A minibinder against the protein component of bacterial ribonuclease P

The surface our binder covered was a largely helical, arginine-rich stretch of the protein component of bacterial ribonuclease P, an enzyme that matures transfer RNA. Every structure here was predicted, and every change in binding came from a computer's assessment of those structures, without any measurement.

The target sequence: MTGRDRRPWRSLRHRSEFQKVYEHGVKKVGRLLVVYLLQADDTARAVVASRKVGGAVQRNRAKRLLREARLLGVLGDRDGVRSVSARFFPETGTQTSSRSAEERLWIVLVARHAILGASSREVQQELDRLLGEDAPAAAPLEHSRDAAHR

The starting binder, 79 residues long: DFFDDLDDEALLALLARFRERFGPRGEMYFDYFEFRYGGDDEEDYEEARAAFMELADIDEAQYEDAMADFDAFYEEERQ

Predicted complex (target, then binder):
């Protein structure tokens, strides 16, 4: 039996996987980026920058900023990933799987055009804020969350 | 593709080595470096070049120096 140490995140690559995330995932919209989270059978991630962000170099910049924020913020730490997963998918983590909650999560970060003017720290701060938005004790005002754009 | 196989830690380690070679502006240069060797052929190369030079605020001489250095760095990393 081979030991399993830290499993690296694989890249989410297949169109069908993205379709699942976009259709079924929890969506959080910020000024600089959009976060999608989906509970799944393994860990995977992607960063996305469409042509709405800009040309190829601008899209690479956007993707790099997203990857930096993902690594340096709450998602870069196993305890942070576990906390995020529990926040968005409380309790679906029965012990039927041999994987812990932070090992059963797909995360897609989508850049918005405004990210090009942001610092790495600003992107990290927004990502971490979006990942903490459904802490009910902190914001009990309304139950409806409007993830759809206006 | 060389970049597709990197996880975030490897990418940031690559970026850190890139910054050591190219100085404080290496971050901005890295995004074009990825374009140059990443294999996305959809966009007009001239548009990408112009956008990069504008974003990085560099002139033609700086651009040509950067490209020579990119080629050397890429060759080293692919070894």
């Amino acid at each position: 039996m081979t030991g399993r140490d830290r499993r690296p995140w694989r890249s989410l690559r297949h169109r069908s996987e993205f379709q699942k995330v976009y259709e079924h995932g929890v969506k959080k919209v910020g000024r600089l980026l959009v976060v999608y989270l989906l509970q799944a059978d393994d860990t995977a991630r992607a960063v996305v920058a469409s042509r709405k962000v800009g040309g190829a170099v601008q899209r690479n910049r956007a993707k790099r900023l997203l990857r930096e924020a993902r690594l340096l913020g709450v998602l870069g730490d196993r305890d942070g990933v576990r906390s995020v997963s529990a926040r968005f998918f409380p309790e679906t983590g029965t012990q039927t799987s041999s994987r812990s909650a932070e090992e059963r999560l797909w995360i897609v970060l989508v850049a918005r055009h405004a990210i090009l003017g942001a610092s790495s720290r600003e992107v990290q701060q927004e990502l971490d804020r979006l990942l903490g938005e459904d802490a009910p004790a902190a914001a009990p005002l309304e139950h409806s969350r409007d993830a759809a754009h206006r | 593709d060389f970049f597709d196989d990197l996880d975030d830690e490897a990418l940031l380690a690559l970026l850190a080595r890139f910054r050591e070679r190219f100085g404080p502006r290496g971050e901005m240069y890295f995004d074009y470096f990825e374009f140059r060797y990443g294999g996305d052929d959809e966009e007009d190369y001239e548009e990408a070049r112009a956008a990069f030079m504008e974003l990085a605020d560099i002139d033609e001489a700086q651009y040509e120096d950067a490209m020579a250095d990119f080629d050397a760095f890429y060759e080293e990393e692919r070894q």

In the starting model, the binder's first helix lay against target Arg67 through Leu71, its second ran alongside Ala56 through Arg64, and a loop reached Gly55, Ala56 and Arg59. Each mutant was made from, and compared with, the best design so far, which I'll call the parent.

1. I'd call aspartate 31 to glutamine a heavy loser for predicted binding. In the binder's second helix, Asp31 had formed a salt bridge with target Arg64, rested against Asn60 and Arg61, and made a backbone hydrogen bond with Asn60. The mutant could not be placed reliably. Glutamine is longer and uncharged, so charge, fit or both probably mattered.

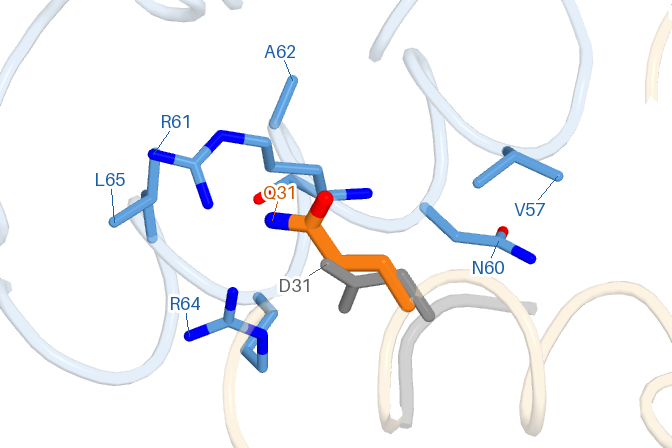
Aspartate 31 to glutamine, overlaid on the parent's pose near target Asn60, Arg61 and Arg64, with the old side chain gray, the new one orange and target residues blue. The close-ups each come from a single predicted structure, whose polar contacts are dashed; some don't hold up in repeat predictions, and the text doesn't count them.

2. The modeled complex suggested that glutamate 27 to arginine greatly loosened binding. Glu27, also in the second helix, had only grazed target Arg64, yet the mutant had no dependable pose. Bringing a positive charge up to that arginine may have caused repulsion.

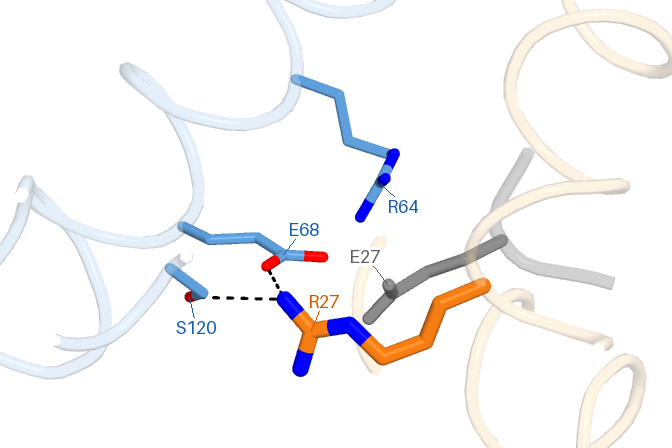
Glutamate 27 to arginine, near target Arg64 and Glu68.

3. With glutamate 27 to tryptophan, predicted binding went down sharply. Again the binder's position became uncertain. Tryptophan is neutral, so repulsion could not explain both swaps; perhaps the site needed its acid, or had no room for a large side chain.

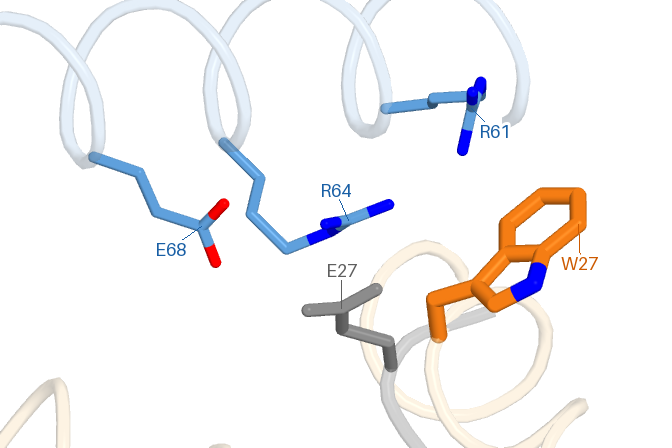
Glutamate 27 to tryptophan, near target Arg61, Arg64 and Glu68.

4. The binder bearing glutamate 43 to tyrosine was predicted to engage the target far less tightly than the parent. From its loop, Glu43 had touched target Gly55 and Ala56, hydrogen-bonded to the Ala56 backbone and paired with Arg59. Tyrosine could not supply that salt bridge, which may be why no convincing complex emerged.

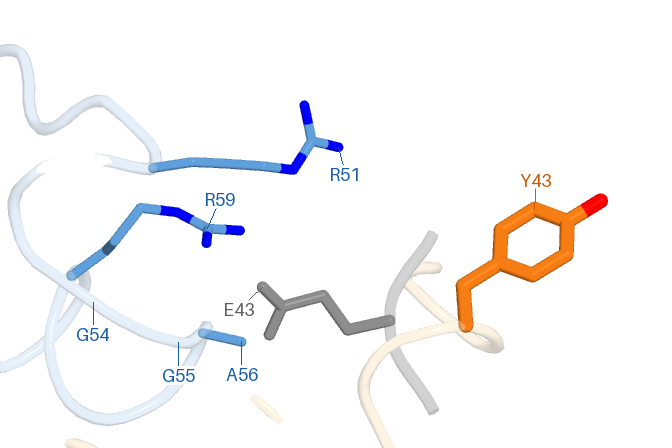
Glutamate 43 to tyrosine, overlaid on the parent's pose near target Gly55, Ala56 and Arg59.

5. I'd call leucine 11 to phenylalanine, together with glutamate 42 to aspartate, a winner for predicted binding. In the first helix, Leu11 had leaned on target Arg67; the phenylalanine reached Arg64 too, plausibly because a flat ring lies well against arginine side chains. In the loop, Glu42 had just brushed target Arg51, whereas Asp42 made a backbone hydrogen bond with it. Binder Glu43 also gained a salt bridge to Arg51, while Phe35 lost touch with target Val57. I couldn't divide the credit, and both swaps entered the new parent.

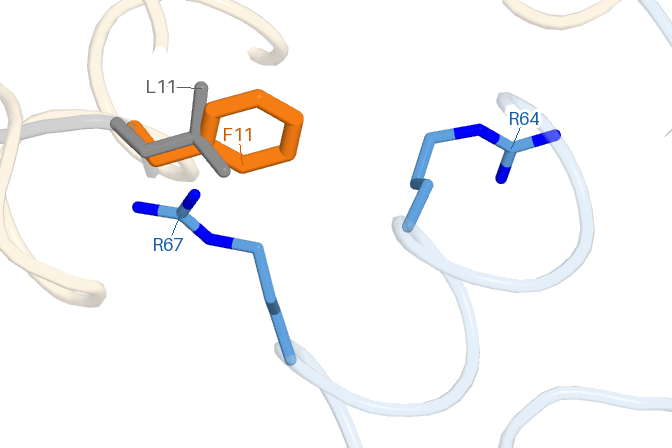
Leucine 11 to phenylalanine, beside target Arg64 and Arg67.

6. The model suggested that aspartate 8 to serine, with glutamate 27 to aspartate, greatly loosened binding. Asp8, in the first helix, had formed salt bridges with target Arg45, Arg67 and Arg70; serine kept only the contact with Leu71. Binder Glu27 by now paired with target Arg64, and aspartate preserved that pairing. The pose shifted, and new salt bridges from binder Glu34 and Asp41 evidently did not compensate. I suspected the loss of Asp8, though neither swap was tested alone.

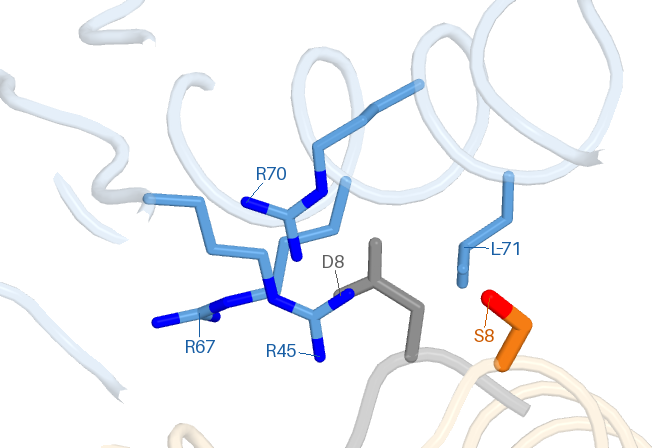
Aspartate 8 to serine, near target Arg45, Arg67, Arg70 and Leu71.

7. When leucine 6 to glutamate and phenylalanine 11 to glutamate were applied, computed binding fell steeply. Binder Leu6, in the opening loop, had made a backbone hydrogen bond with target Arg67, and Phe11 had lain against Arg64 and Arg67. The mutant found no trustworthy pose. Acids might seem natural partners for arginines, but they apparently could not replace this pair of hydrophobic side chains.

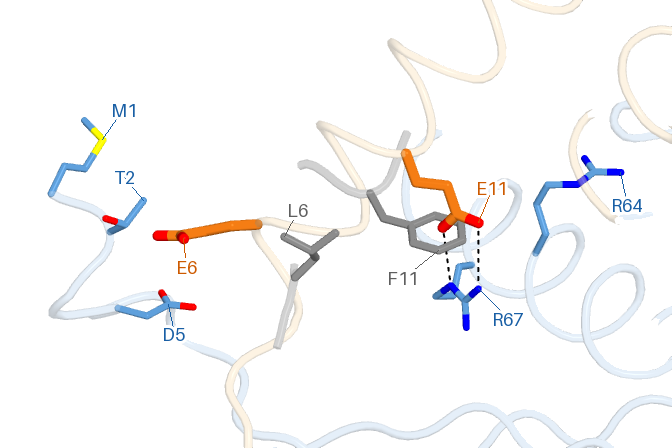
Leucine 6 to glutamate and phenylalanine 11 to glutamate, with target Arg64 and Arg67 among the residues drawn.

8. The binder bearing arginine 19 to tyrosine and phenylalanine 30 to arginine was predicted to hold the target far less tightly. Position 19, in the first helix, went from no stable contact to skimming target Arg64. Position 30, in the second, still lay against Arg64, but now set like charges side by side, a plausible cause. Binder Phe11 also traded Arg64 for Leu71, and Asp8 lost its bridge to target Arg45.

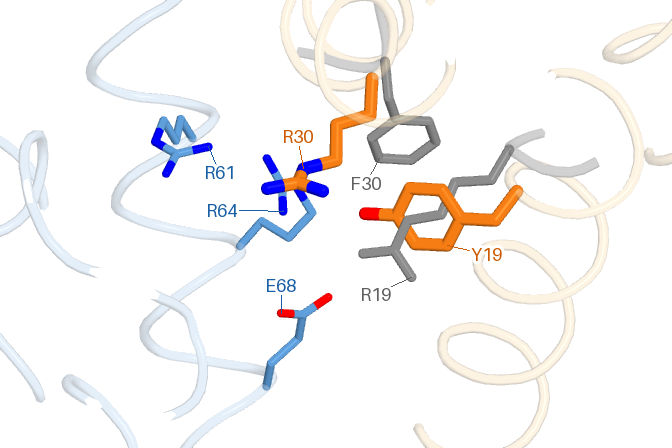
Phenylalanine 30 to arginine and arginine 19 to tyrosine, near target Arg61, Arg64 and Glu68.

9. I'd call leucine 6 to tyrosine a loser for predicted binding. This loop residue's backbone hydrogen bond moved from target Arg67 to Arg45. Binder Asp8 lost its hold on Arg67, and Asp42 its hydrogen bond with target Arg51. The larger side chain seemed to have disturbed the arrangement around Arg67.

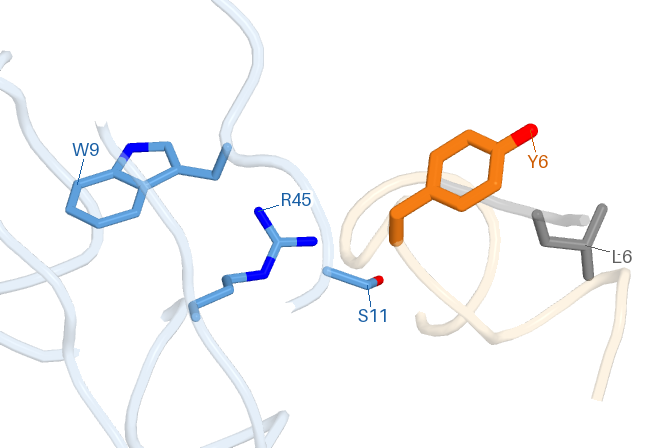
Leucine 6 to tyrosine, with the parent overlaid on the new pose, near target Trp9, Ser11 and Arg45.

10. The modeled complex suggested that aspartate 41 to tyrosine tightened binding. Asp41, in the loop after the second helix, had no lasting contact. Tyrosine reached target Ala56 and Asn60 and hydrogen-bonded to Asn60, so its length and polar tip probably suited this small, uncharged patch. Binder Glu9 also met target Leu71, while Asp42 lost its backbone hydrogen bond with Arg51. This mutant became the parent.

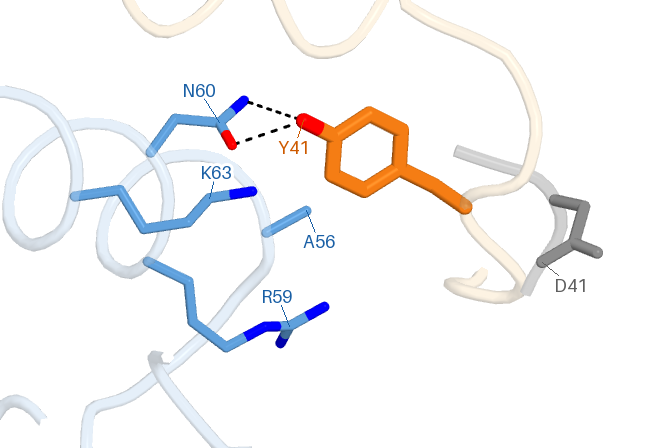
Aspartate 41 to tyrosine, near target Ala56, Arg59, Asn60 and Lys63.

11. With aspartate 31 to glycine and aspartate 42 to leucine, predicted binding dropped a long way. Binder Asp31 had paired with target Arg64, and Asp42 by now with Arg51. Neither replacement could form a salt bridge, glycine also tends to weaken helices, and the model could not settle on a placement.

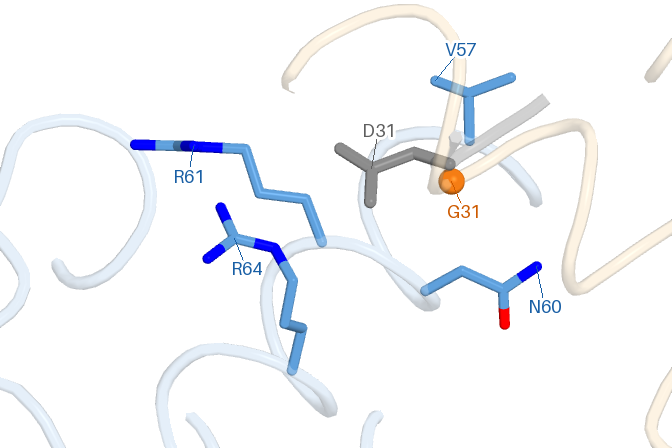
Aspartate 31 to glycine, near target Asn60, Arg61 and Arg64.

12. The binder bearing aspartate 5 to glutamate and alanine 51 to glutamate was predicted to engage the target more tightly than the parent. Neither position had made a persistent contact before. Glu5, in the opening loop, now formed a salt bridge with target Arg13. Glu51, in the third helix, nestled against target Gly55 and Val57 and hydrogen-bonded to the backbone of Ala56, Val57 and Gln58. A carboxylate is well suited to the free backbone amides at the start of a helix, so it probably capped this one. Binder Leu55 also reached Val57, while Asp42 lost its salt bridge. Both swaps were carried forward, their separate contributions unknown.

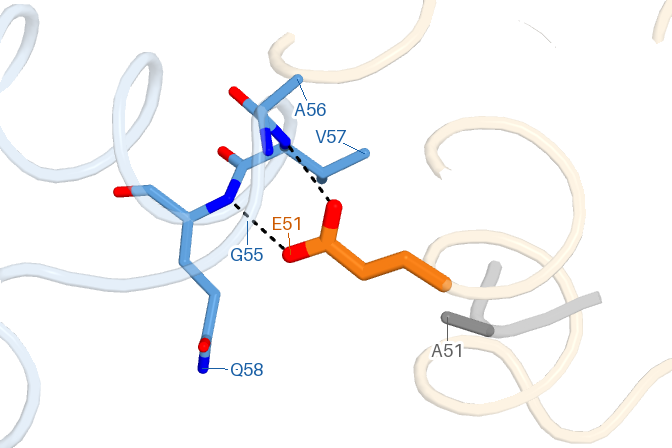
Alanine 51 to glutamate, beside target Gly55, Ala56, Val57 and Gln58.

13. I'd call leucine 12 to alanine, with glutamate 43 to arginine, a severe loser for predicted binding. Leu12, in the first helix, had covered target Glu68 and Leu71, and Glu43 had bridged Arg51 and Arg59. No credible pose remained. Either shrinking the leucine or reversing the charge between arginines could have been responsible.

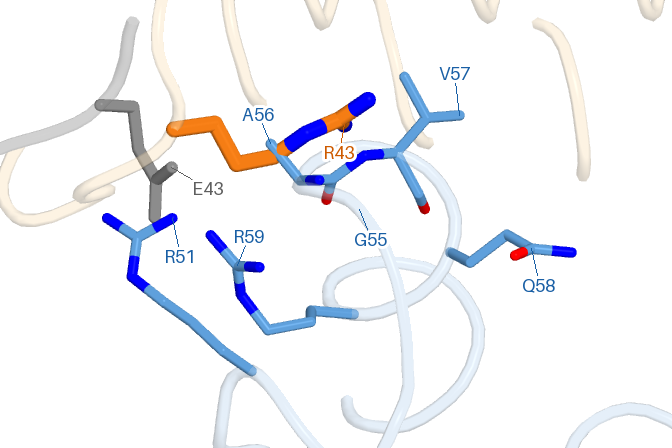
Glutamate 43 to arginine, overlaid on the parent's pose near target Arg51 and Arg59.

14. The model suggested that aspartate 4 to glutamate, with aspartate 31 to leucine, greatly loosened binding. Asp4, in the opening loop, had made a backbone hydrogen bond with target Ser11, and Asp31 its usual contacts with Asn60, Arg61 and Arg64. The mutant's placement was unreliable. Since the first swap was conservative, I suspected the loss of the acid at 31.

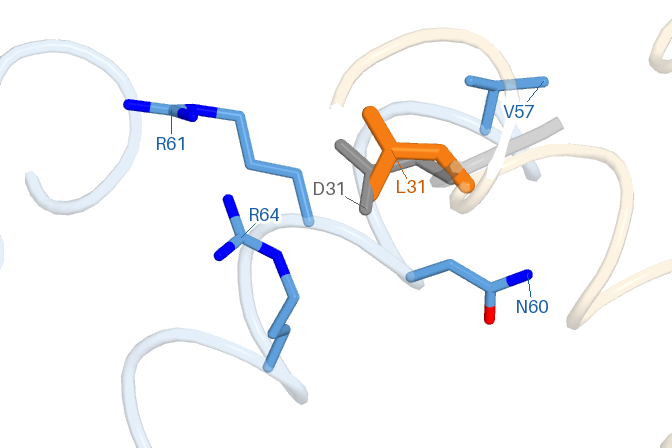
Aspartate 31 to leucine, near target Asn60, Arg61 and Arg64.

15. When aspartate 1 to asparagine was applied, predicted binding stayed about flat. Neither residue, at the very tip of the binder, kept contact with the target, so this charge seemed dispensable. The parent was retained.

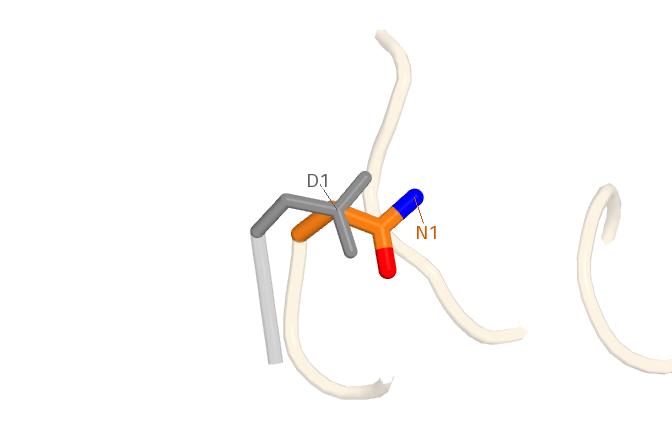
Aspartate 1 to asparagine, with no target residue near enough to be drawn.

16. The binder bearing phenylalanine 11 to tyrosine and aspartate 31 to lysine was predicted to engage the target far less tightly. Both original residues had touched target Arg64, and the mutant had no well-defined pose. Tyrosine kept the ring, whereas lysine turned a salt-bridge partner into a like charge, making it the likelier cause.

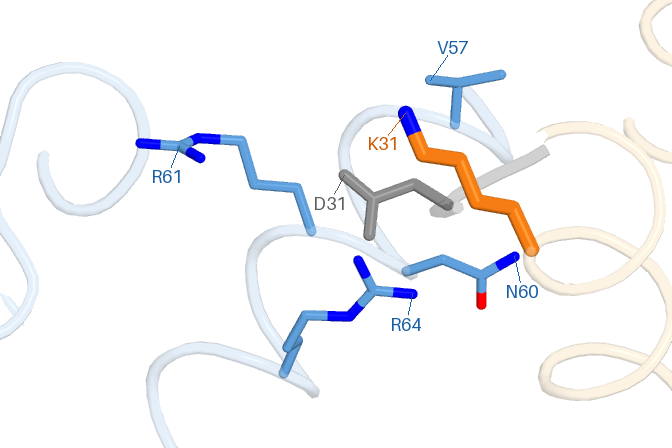
Aspartate 31 to lysine, near target Asn60, Arg61 and Arg64.

17. I'd call phenylalanine 35 to tryptophan, with leucine 55 to valine, a big loser for predicted binding. In the second helix, tryptophan touched target Ala56 just as phenylalanine had. In the third, Leu55 had rested on target Val57 and Gln58, and the shorter valine lost both. That loss may have contributed, though the contacts did not fully explain so large a drop.

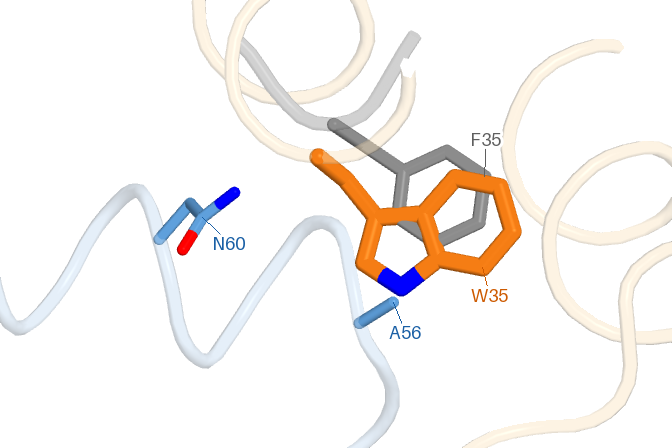
Phenylalanine 35 to tryptophan, near target Ala56 and Asn60.

The best design was therefore mutant 12, predicted to bind far better than the start, with a confidently modeled interface. It carried Glu5, Phe11, Tyr41, Asp42 and Glu51, although Tyr41 and Asp42 were no longer among its steady contacts.

Its sequence: DFFDELDDEAFLALLARFRERFGPRGEMYFDYFEFRYGGDYDEDYEEARAEFMELADIDEAQYEDAMADFDAFYEEERQ

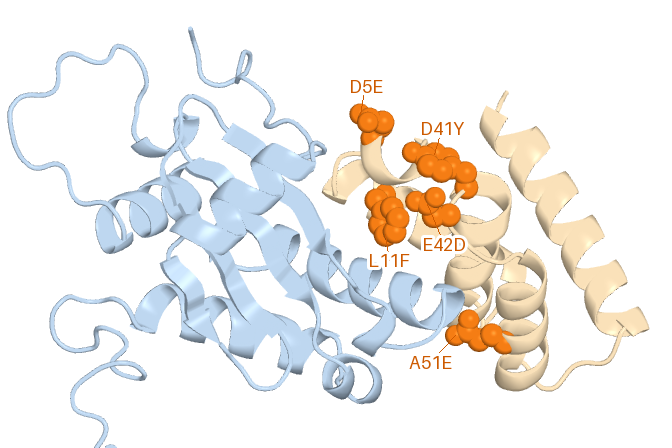
The final complex, with the target pale blue, the binder pale orange and side chains that differ from the start shown as orange spheres.

So what did this target want? The predictions favored acids facing its arginines: binder Asp31 and Glu27 at Arg64, Glu43 between Arg51 and Arg59, and Asp8 at Arg67 and Arg70. The evidence was most direct for positions 27, 31 and 43, where single swaps removing the acid were very costly. The best design also set Glu5 against target Arg13 and Glu51 against the backbone of Ala56 through Gln58, though these were only tested together.

Among the acids, the predictions favored hydrophobic side chains: binder Phe11 across target Arg64 and Arg67, Leu12 on Glu68 and Leu71, and Leu55 on Val57 and Gln58, all judged from paired swaps. Leucine was preferred to tyrosine at binder position 6, and tyrosine to aspartate at 41. The things to avoid, on these models, were positive charges beside the target's arginines, removing paired acids, shortening the contacting leucines, and putting acids in place of Leu6 and Phe11.